Scientist: How does a nanobody grip a surface that mixes greasy side chains with charges of both signs? That is the problem on this DUF4258 domain-containing protein from unclassified Acidobacteriota.

The target sequence is: MPLNPTLPEWWNWELSFTAHAELRMEQRGVTEVDVRAMLERATRYEPSVVEGRFMIHAAHQQLPWIVIVEPDVDARLLVVVTPYEVSQ

The starting nanobody is: QVQLVESGGGLVQAGDSLRLSCAASGRTFSTLDLGWFRQAPGKERERVASIDSRDGSTDYADSVKGRFTISRDNAKRTLYLQMNTLKPEDTAVYYCAAEDPEYVQYWGQGTQVTVSS

In silico complex, binder last:
């Protein structure tokens, strides 16, 4: 039986945060709990410019956000690279 | 903040060539990772080609290898996609995309390419 075709295998993998992500989260006033909540409620993703990274379309405080992630197949971790608010 | 504007799309016949251009402004172009994506009606947007900012290495979707060539001109702040031997299956809206050193993603509004048989 194939996996859910709208969600990838890595969708529910355990999160890991890079040092870059932690710095940007601090600057942008979002916590690890906030990012986990954003990803828990997200239903849409698409490839980013760089192969192996993805844009997860999320929301925080009713504003649109993007969480850039990179699945690490060997570790079975979903690496959070950065979250940012979508600006006009 | 990066702004991207595509041009060069149009209606062509199978076997023809087109060259797409993407003008970029707003940030140092040479630090951007760049790519072309496309989306046909009723399909998900897919990566067509990408070019790395650091070493200029390129990557292509299997469906376009050998036919399409991505290149960049940092002095002109322009990304190109040379599309040769076009097929009706290449019909799509083509998007220029950029990722900055902070991993923020930027997209153009797209240019239509239509390949008739």
């Amino acid at each position: 039986m194939p996996l859910n075709p709208t969600l990838p295998e890595w969708w529910n993998w355990e999160l890991s945060f890079t040092a870059h992500a932690e710095l940007r989260m601090e600057q942008r006033g979002v916590t690890e709990v906030d990012v986990r909540a954003m990803l828990e409620r997200a239903t849409r993703y698409e490839p980013s410019v760089v192969e192996g990274r993805f844009m997860i379309h999320a929301a925080h405080q009713q504003l649109p956000w993007i969480v850039i992630v990179e699945p690490d197949v060997d570790a079975r971790l979903l690496v959070v690279v950065t979250p940012y608010e979508v600006s006009q | 903040q990066v702004q991207l504007v595509e041009s060069g799309g149009g209606l062509v016949q199978a076997g023809d060539s087109l060259r797409l251009s993407c003008a970029a402004s707003g940030r140092t172009f040479s630090t951007l990772d760049l790519g072309w994506f496309r989306q046909a009606p009723g399909k998900e947007r897919e990566r067509v080609a990408s070019i790395d900012s650091r070493d200029g290495s390129t990557d292509y979707a299997d469906s376009v290898k050998g036919r399409f060539t991505i290149s960049r001109d940092n002095a002109k702040r322009t990304l190109y996609l040379q599309m040769n031997t076009l097929k009706p299956e290449d019909t799509a809206v083509y998007y220029c995309a950029a990722e900055d050193p902070e991993y923020v993603q930027y997209w153009g509004q797209g240019t239509q390419v239509t390949v008739s048989s």

Colleague: It has to cover the nonpolar parts without burying a charge that lacks a partner. The site takes in the target's strand residues Met55, Ile68, Val81 and Tyr84, a loop carrying Ser48, Val49, Val50 and Arg53, and the helical His20 and Arg24. The nanobody meets it mainly with CDR3 and framework residues, numbered sequentially here, without an antibody scheme. All the structures and outcomes we discuss come from a structural model, so they are plausible predictions that no experiment has verified.

Scientist: The first round makes A97N, at the base of the binder's CDR3. What happens?

Colleague: The predicted effect is strongly negative. Ala97 only grazes the target's Val49, and with Asn there the model cannot place the nanobody reliably. A larger, polar side chain may not suit the surroundings this design gives it, though so faint a contact explains little.

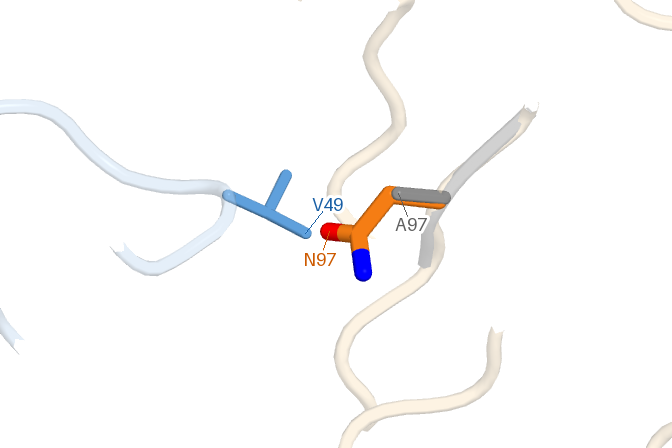
A97N is laid onto the earlier pose beside target Val49, with the old side chain gray, the new one orange and the target blue. Only one of the repeated predictions is pictured each time, with dashes for its possible hydrogen bonds; the description keeps to bonds found in a majority of the models.

Scientist: And D55G, in CDR2?

Colleague: That is a poorer predicted binder than the starting design. Neither Asp nor Gly at this binder position keeps a lasting contact with the target, so the interface offers no explanation. Glycine might loosen the loop.

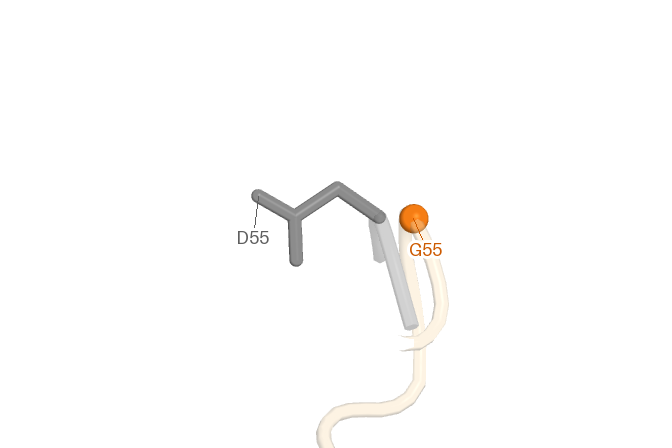
D55G is shown with no target residue close enough to draw.

Scientist: What about V104P, in CDR3?

Colleague: It has a large negative predicted effect. The binder's Val104 rests against the target's Tyr84, whereas the proline variant finds no dependable binding position. Proline restricts the backbone and removes its NH, which could distort this stretch of the loop.

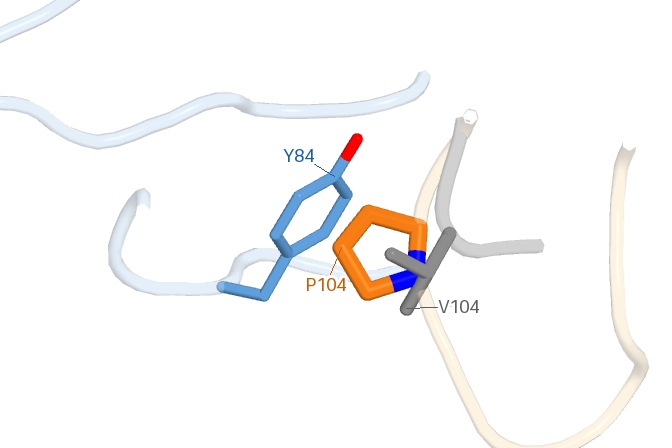
V104P is laid onto the earlier pose near target Tyr84.

Scientist: Next door, how does Y103K fare?

Colleague: It makes a much poorer predicted binder. The binder's Tyr103 lies among the target's His20, Arg53, Ile68 and Val81, and with Lys the docking becomes uncertain. A flexible chain probably cannot replace the ring's broad face, and it would bring a positive charge near that arginine.

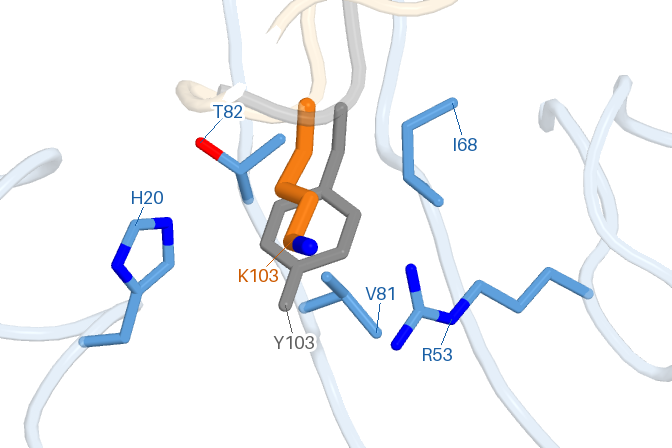
Y103K is shown with target His20, Arg53, Ile68, Val81 and Thr82.

Scientist: Suppose CDR3 trades a charge for a nonpolar chain, with E99M.

Colleague: The predicted effect is sharply negative. The binder's Glu99 leans on the target's Val49 and Val50 and forms a salt bridge with its Arg53. The Met variant has no trustworthy placement. Methionine could suit the valines but cannot pair with arginine, so I infer that the charge matters.

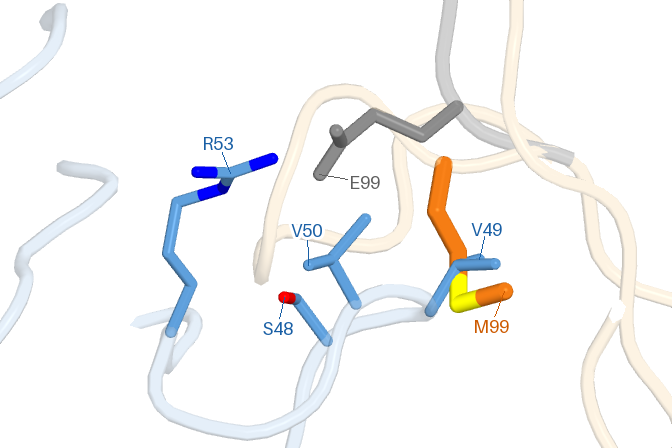
E99M is laid onto the earlier pose near target Ser48, Val49, Val50 and Arg53.

Scientist: What does S50W do in CDR2?

Colleague: It gives a far poorer predicted binder. The binder's Ser50 just brushes the target's Val49, and with Trp no convincing complex emerges. The bulky indole may take up space that the target's loop needs.

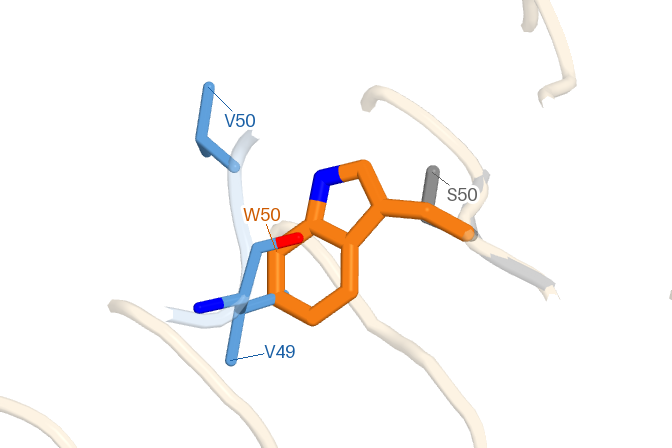
S50W is laid onto the earlier pose beside target Val49 and Val50.

Scientist: The next round pairs G35V in CDR1 with A98S in CDR3.

Colleague: Together their predicted effect is heavily negative. The binder's Gly35 and Ala98 each skim the target's Val49, and the double mutant cannot be positioned with confidence. Added bulk at one position or added polarity at the other could be responsible, but this round cannot separate them.

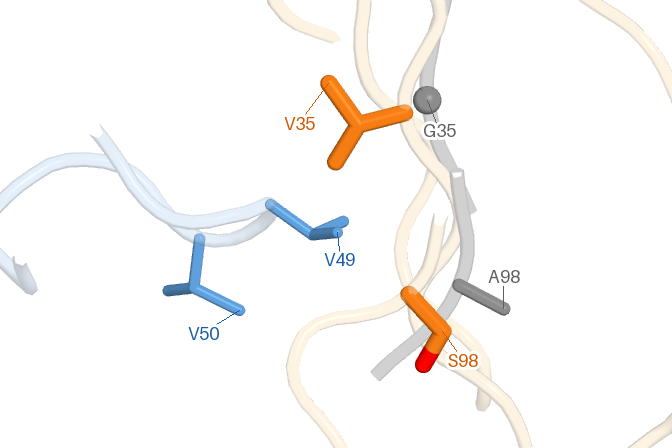
G35V and A98S are laid onto the earlier pose near target Val49 and Val50.

Scientist: What if binder position 103 takes a negative charge, with Y103D?

Colleague: This too is a much poorer predicted binder, and its placement is uncertain. Asp might seem a match for the target's Arg53, but it offers little surface to the target's Ile68 and Val81. With both charges faring badly, the missing ring is the likelier common cause.

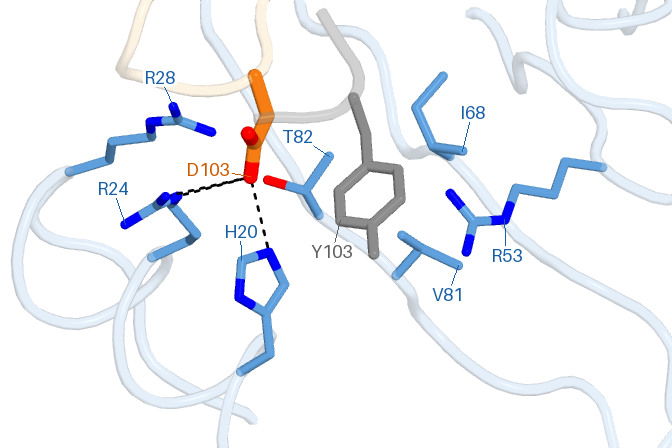
Y103D is shown with target His20, Arg24, Arg28, Arg53, Ile68, Val81 and Thr82.

Scientist: And S50A, back in CDR2?

Colleague: The predicted effect is positive, and this becomes the best design so far. Like Ser, the binder's Ala50 makes only glancing contact with the target's Val49. Elsewhere, the binder's Gln105 loses its contact with the target's Ser48 and its hydrogen bond to the Val49 backbone. The contacts don't explain the gain, but dropping a hydroxyl while staying small plausibly suits a spot beside valine.

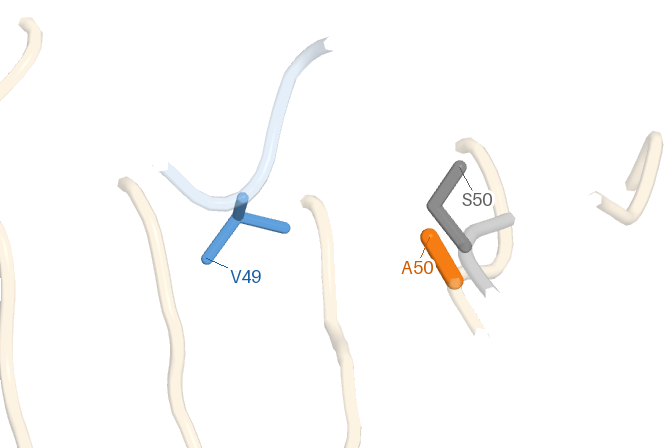
S50A is shown beside target Val49.

Scientist: With Ala50 carried forward, what comes of D33E in CDR1 plus Q105E in CDR3?

Colleague: The pair yields a far poorer predicted binder. The binder's Glu33 lies against the target's Val50, as Asp did. Its Glu105 keeps the glutamine's contacts with the target's Met55 and Ile68 and the backbone hydrogen bond to Tyr84. It also touches the target's Ser48 and Val49, hydrogen bonding to the serine and to the valine's backbone. Burying a charge among nonpolar residues may cost more than those bonds repay, though either mutation could be at fault.

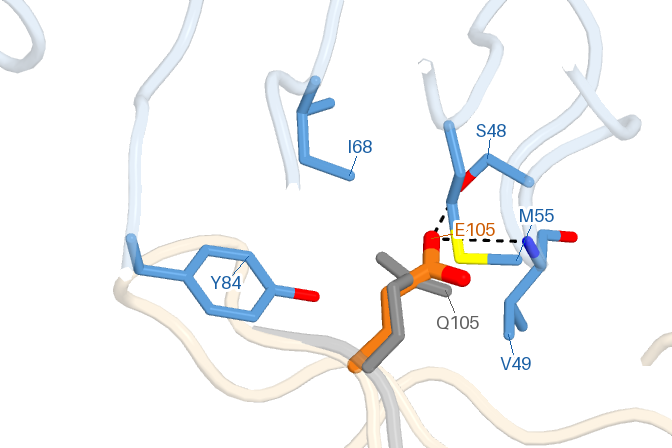
Q105E is shown with target Ser48, Val49, Met55, Ile68 and Tyr84.

Scientist: How about L34F, in CDR1?

Colleague: Here the predicted effect is negative. Leu and Phe alike scarcely reach the target's Val49, while the binder's Gln105 regains its Ser48 contact and its bond to the Val49 backbone. Those contacts don't account for the decline. This position usually faces a nanobody's core, where a larger ring might shift its neighbours.

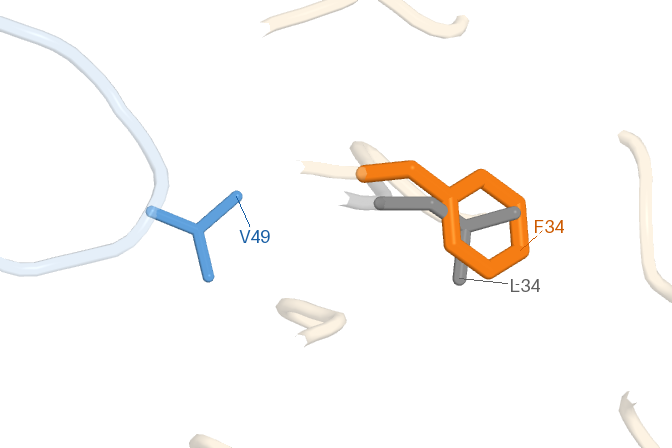
L34F is shown near target Val49.

Scientist: What does the model make of V104I?

Colleague: It is a better predicted binder and takes over as the best design so far. The binder's Ile104 sits against the target's Tyr84, just as Val did. Isoleucine keeps valine's branched shape and, unlike proline, an ordinary backbone, while its extra carbon may cover the aromatic ring more fully.

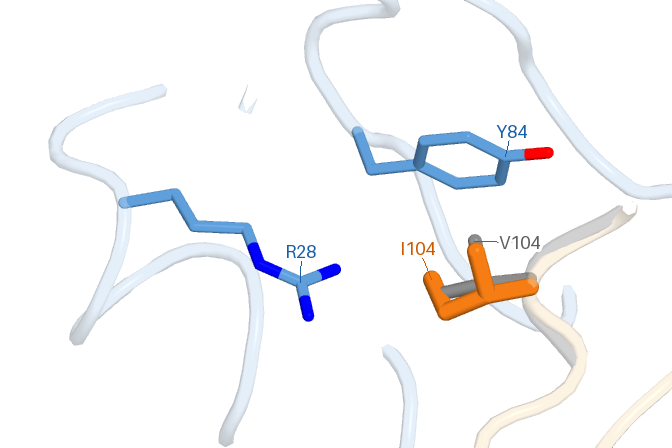
V104I is shown with target Arg28 and Tyr84.

Scientist: On top of Ala50 and Ile104, the next round combines D33A with A97N.

Colleague: The predicted effect is positive, so both mutations join the best design so far. The binder's Asp33 presses on the target's Val50, whereas Ala33 only brushes Val49 and Val50. The binder's Asn97 and Ala50 now both sit firmly against that Val49, and its Tyr103 extends to the target's Thr82. The binder's Arg47 gains contact with the target's Pro47, but gives up its packing with Val49 and Glu51 and its bond to the Val49 backbone.

Scientist: Yet A97N does badly in the first round.

Colleague: Yes, so its effect appears to depend on context. Removing the binder's Asp33 may make room and take a charge away from the target's valines. But Ala50 and Ile104 are also new since that round, and D33A never appears alone, so the credit stays with the combination.

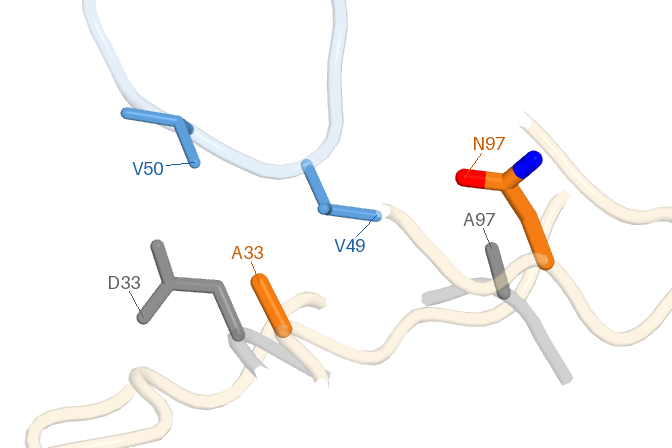
D33A and A97N are shown with target Val49 and Val50.

Scientist: Starting from that design, what about G35T with Y103L?

Colleague: The result is a much poorer predicted binder. The binder loses both Gly35, which skims the target's Val49, and the broadly engaged Tyr103, and the model settles on no reliable complex. Leucine lacks a flat ring and threonine could crowd the valine, but their effects are entangled.

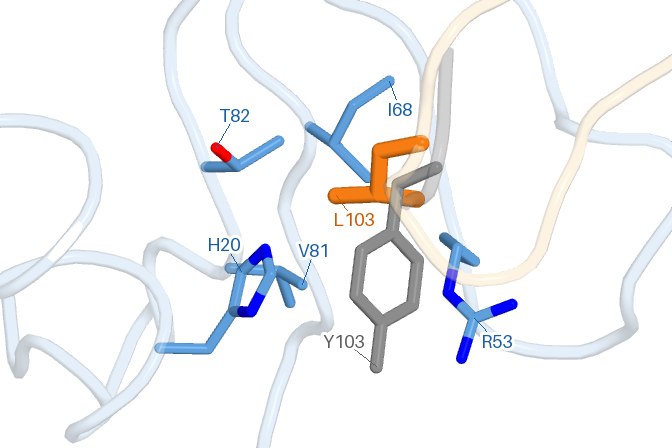
Y103L is laid onto the earlier pose among target His20, Arg53, Ile68, Val81 and Thr82.

Scientist: And L34P together with E102D, in CDR3?

Colleague: Their predicted effect is strongly negative. The binder's Pro34 still grazes the target's Val49, and Asp102 keeps the salt bridge that Glu makes with the target's Arg24. However, the binder's Arg47 and Trp107 lose contact with the target's Pro47 and Glu46, respectively. Proline may disturb the fold, or the shorter acid may tug the binder out of position.

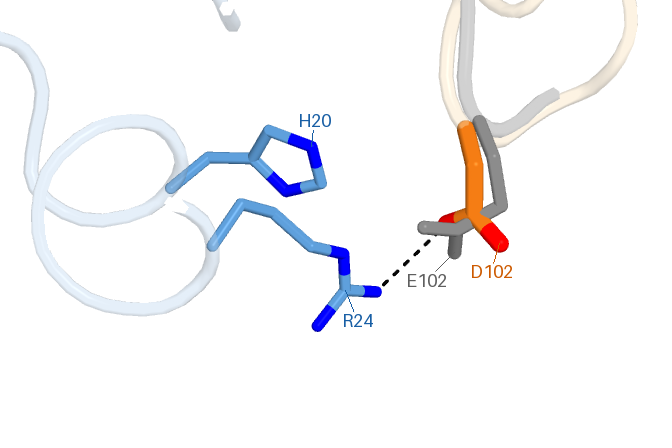
E102D is shown with target His20 and Arg24.

Scientist: How do Y103Q and Q105R do as a pair?

Colleague: They make a far poorer predicted binder, with no dependable docking. Glutamine lacks the ring that the binder's Tyr103 spreads across the target. Arginine puts a long, charged chain where the binder's Gln105 meets the target's Met55 and Ile68. Either might be enough.

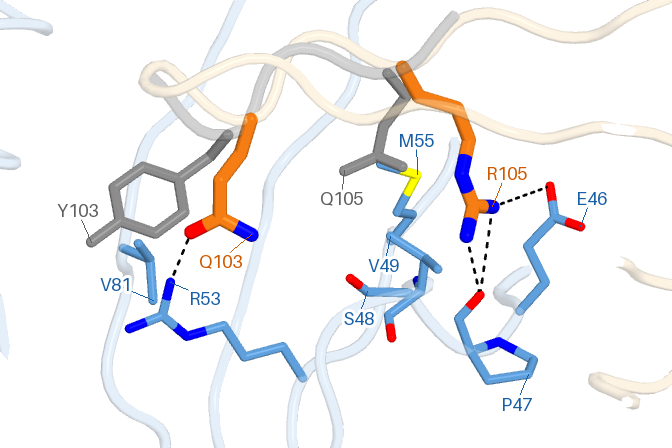
Y103Q and Q105R are laid onto the earlier pose near target Glu46, Pro47, Ser48, Val49, Arg53, Met55 and Val81.

Scientist: What about E102D with Y103N?

Colleague: Again the predicted effect is large and negative. The binder's Asp102 still pairs with the target's Arg24. Its Asn103 hydrogen bonds to the target's His20 and touches Val81, but loses the tyrosine's contacts with Arg53, Ile68 and Thr82. The binder's Glu99 and Gln105 gain packing with the target's Val50 and Tyr84, while its Trp107 leaves Glu46. The lost ring is a plausible cause, though the shorter acid may contribute.

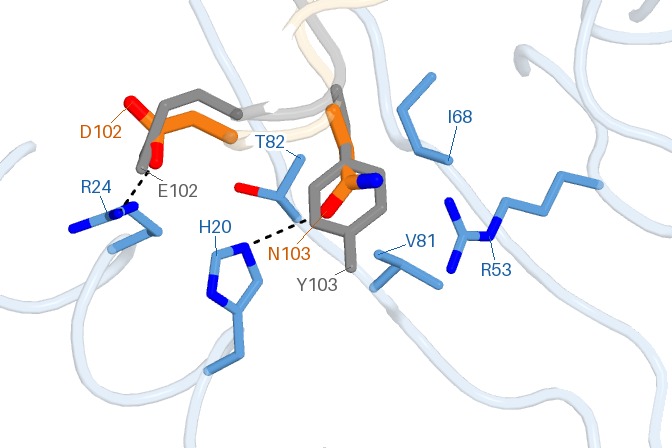
Y103N and E102D are shown with target His20, Arg24, Arg53, Ile68, Val81 and Thr82.

Scientist: And Y103P by itself?

Colleague: It is a much poorer predicted binder. Of the tyrosine's target partners, Pro103 keeps only Val81. The binder's Glu99 gains contact with the target's Val49, but its Arg47, Gln105 and Trp107 lose the target's Pro47, Ile68 and Glu46, respectively. A small, rigid ring apparently cannot fill the space, and the disturbance spreads across the interface.

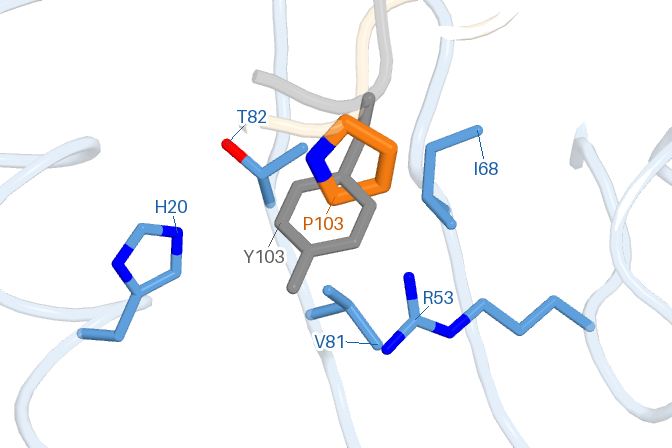
Y103P is shown with target His20, Arg53, Ile68, Val81 and Thr82.

Scientist: Which design comes out best overall?

Colleague: The one carrying D33A, S50A, A97N and V104I. It is a far better predicted binder than the starting nanobody, and its interface is modelled with confidence.

Its sequence is: QVQLVESGGGLVQAGDSLRLSCAASGRTFSTLALGWFRQAPGKERERVAAIDSRDGSTDYADSVKGRFTISRDNAKRTLYLQMNTLKPEDTAVYYCNAEDPEYIQYWGQGTQVTVSS

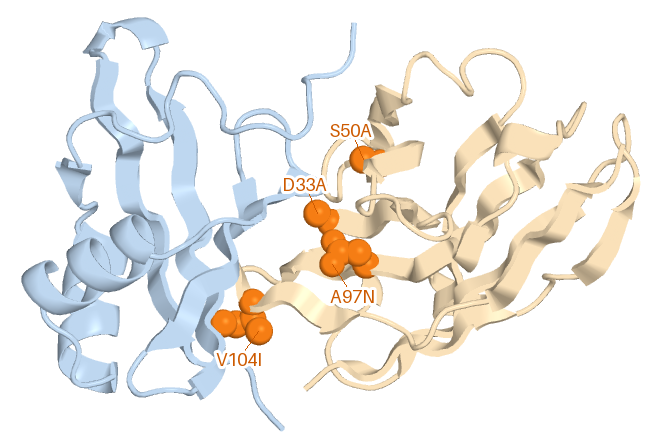
The whole final complex is shown with the target pale blue, the binder pale orange and the side chains that differ from the start as orange spheres.

Scientist: So what does this target want from a binder?

Colleague: The predictions favor a CDR3 built around Tyr103, whose ring meets the target's His20, Arg53, Ile68, Val81 and Thr82. Beside it they favor a branched, nonpolar Ile104 against the target's Tyr84, and neutral Gln105 over Met55 and Ile68, with its backbone bonded to Tyr84. The binder's acidic Glu99 and Glu102 pair with the target's Arg53 and Arg24.

The framework contributes too, although it is never varied here. Its Phe37 and Trp107 cover the target's Met55, its Arg45 pairs with Glu46, and its Arg47 bonds to the Ser48 backbone. Around the target's Val49, the predictions favor compact binder residues: Ala50, the original Gly35, and Asn97 in company with Ala33.

They disfavor losing the ring at binder position 103 or the acid at 99, bulk at 50 or 34, glycine at 55 and proline at 103 or 104. Charge at 105 is also suspect, though it appears only in paired mutations. Close, nonpolar fit and well-paired charges seem to matter more to this target than extra hydrogen bonds.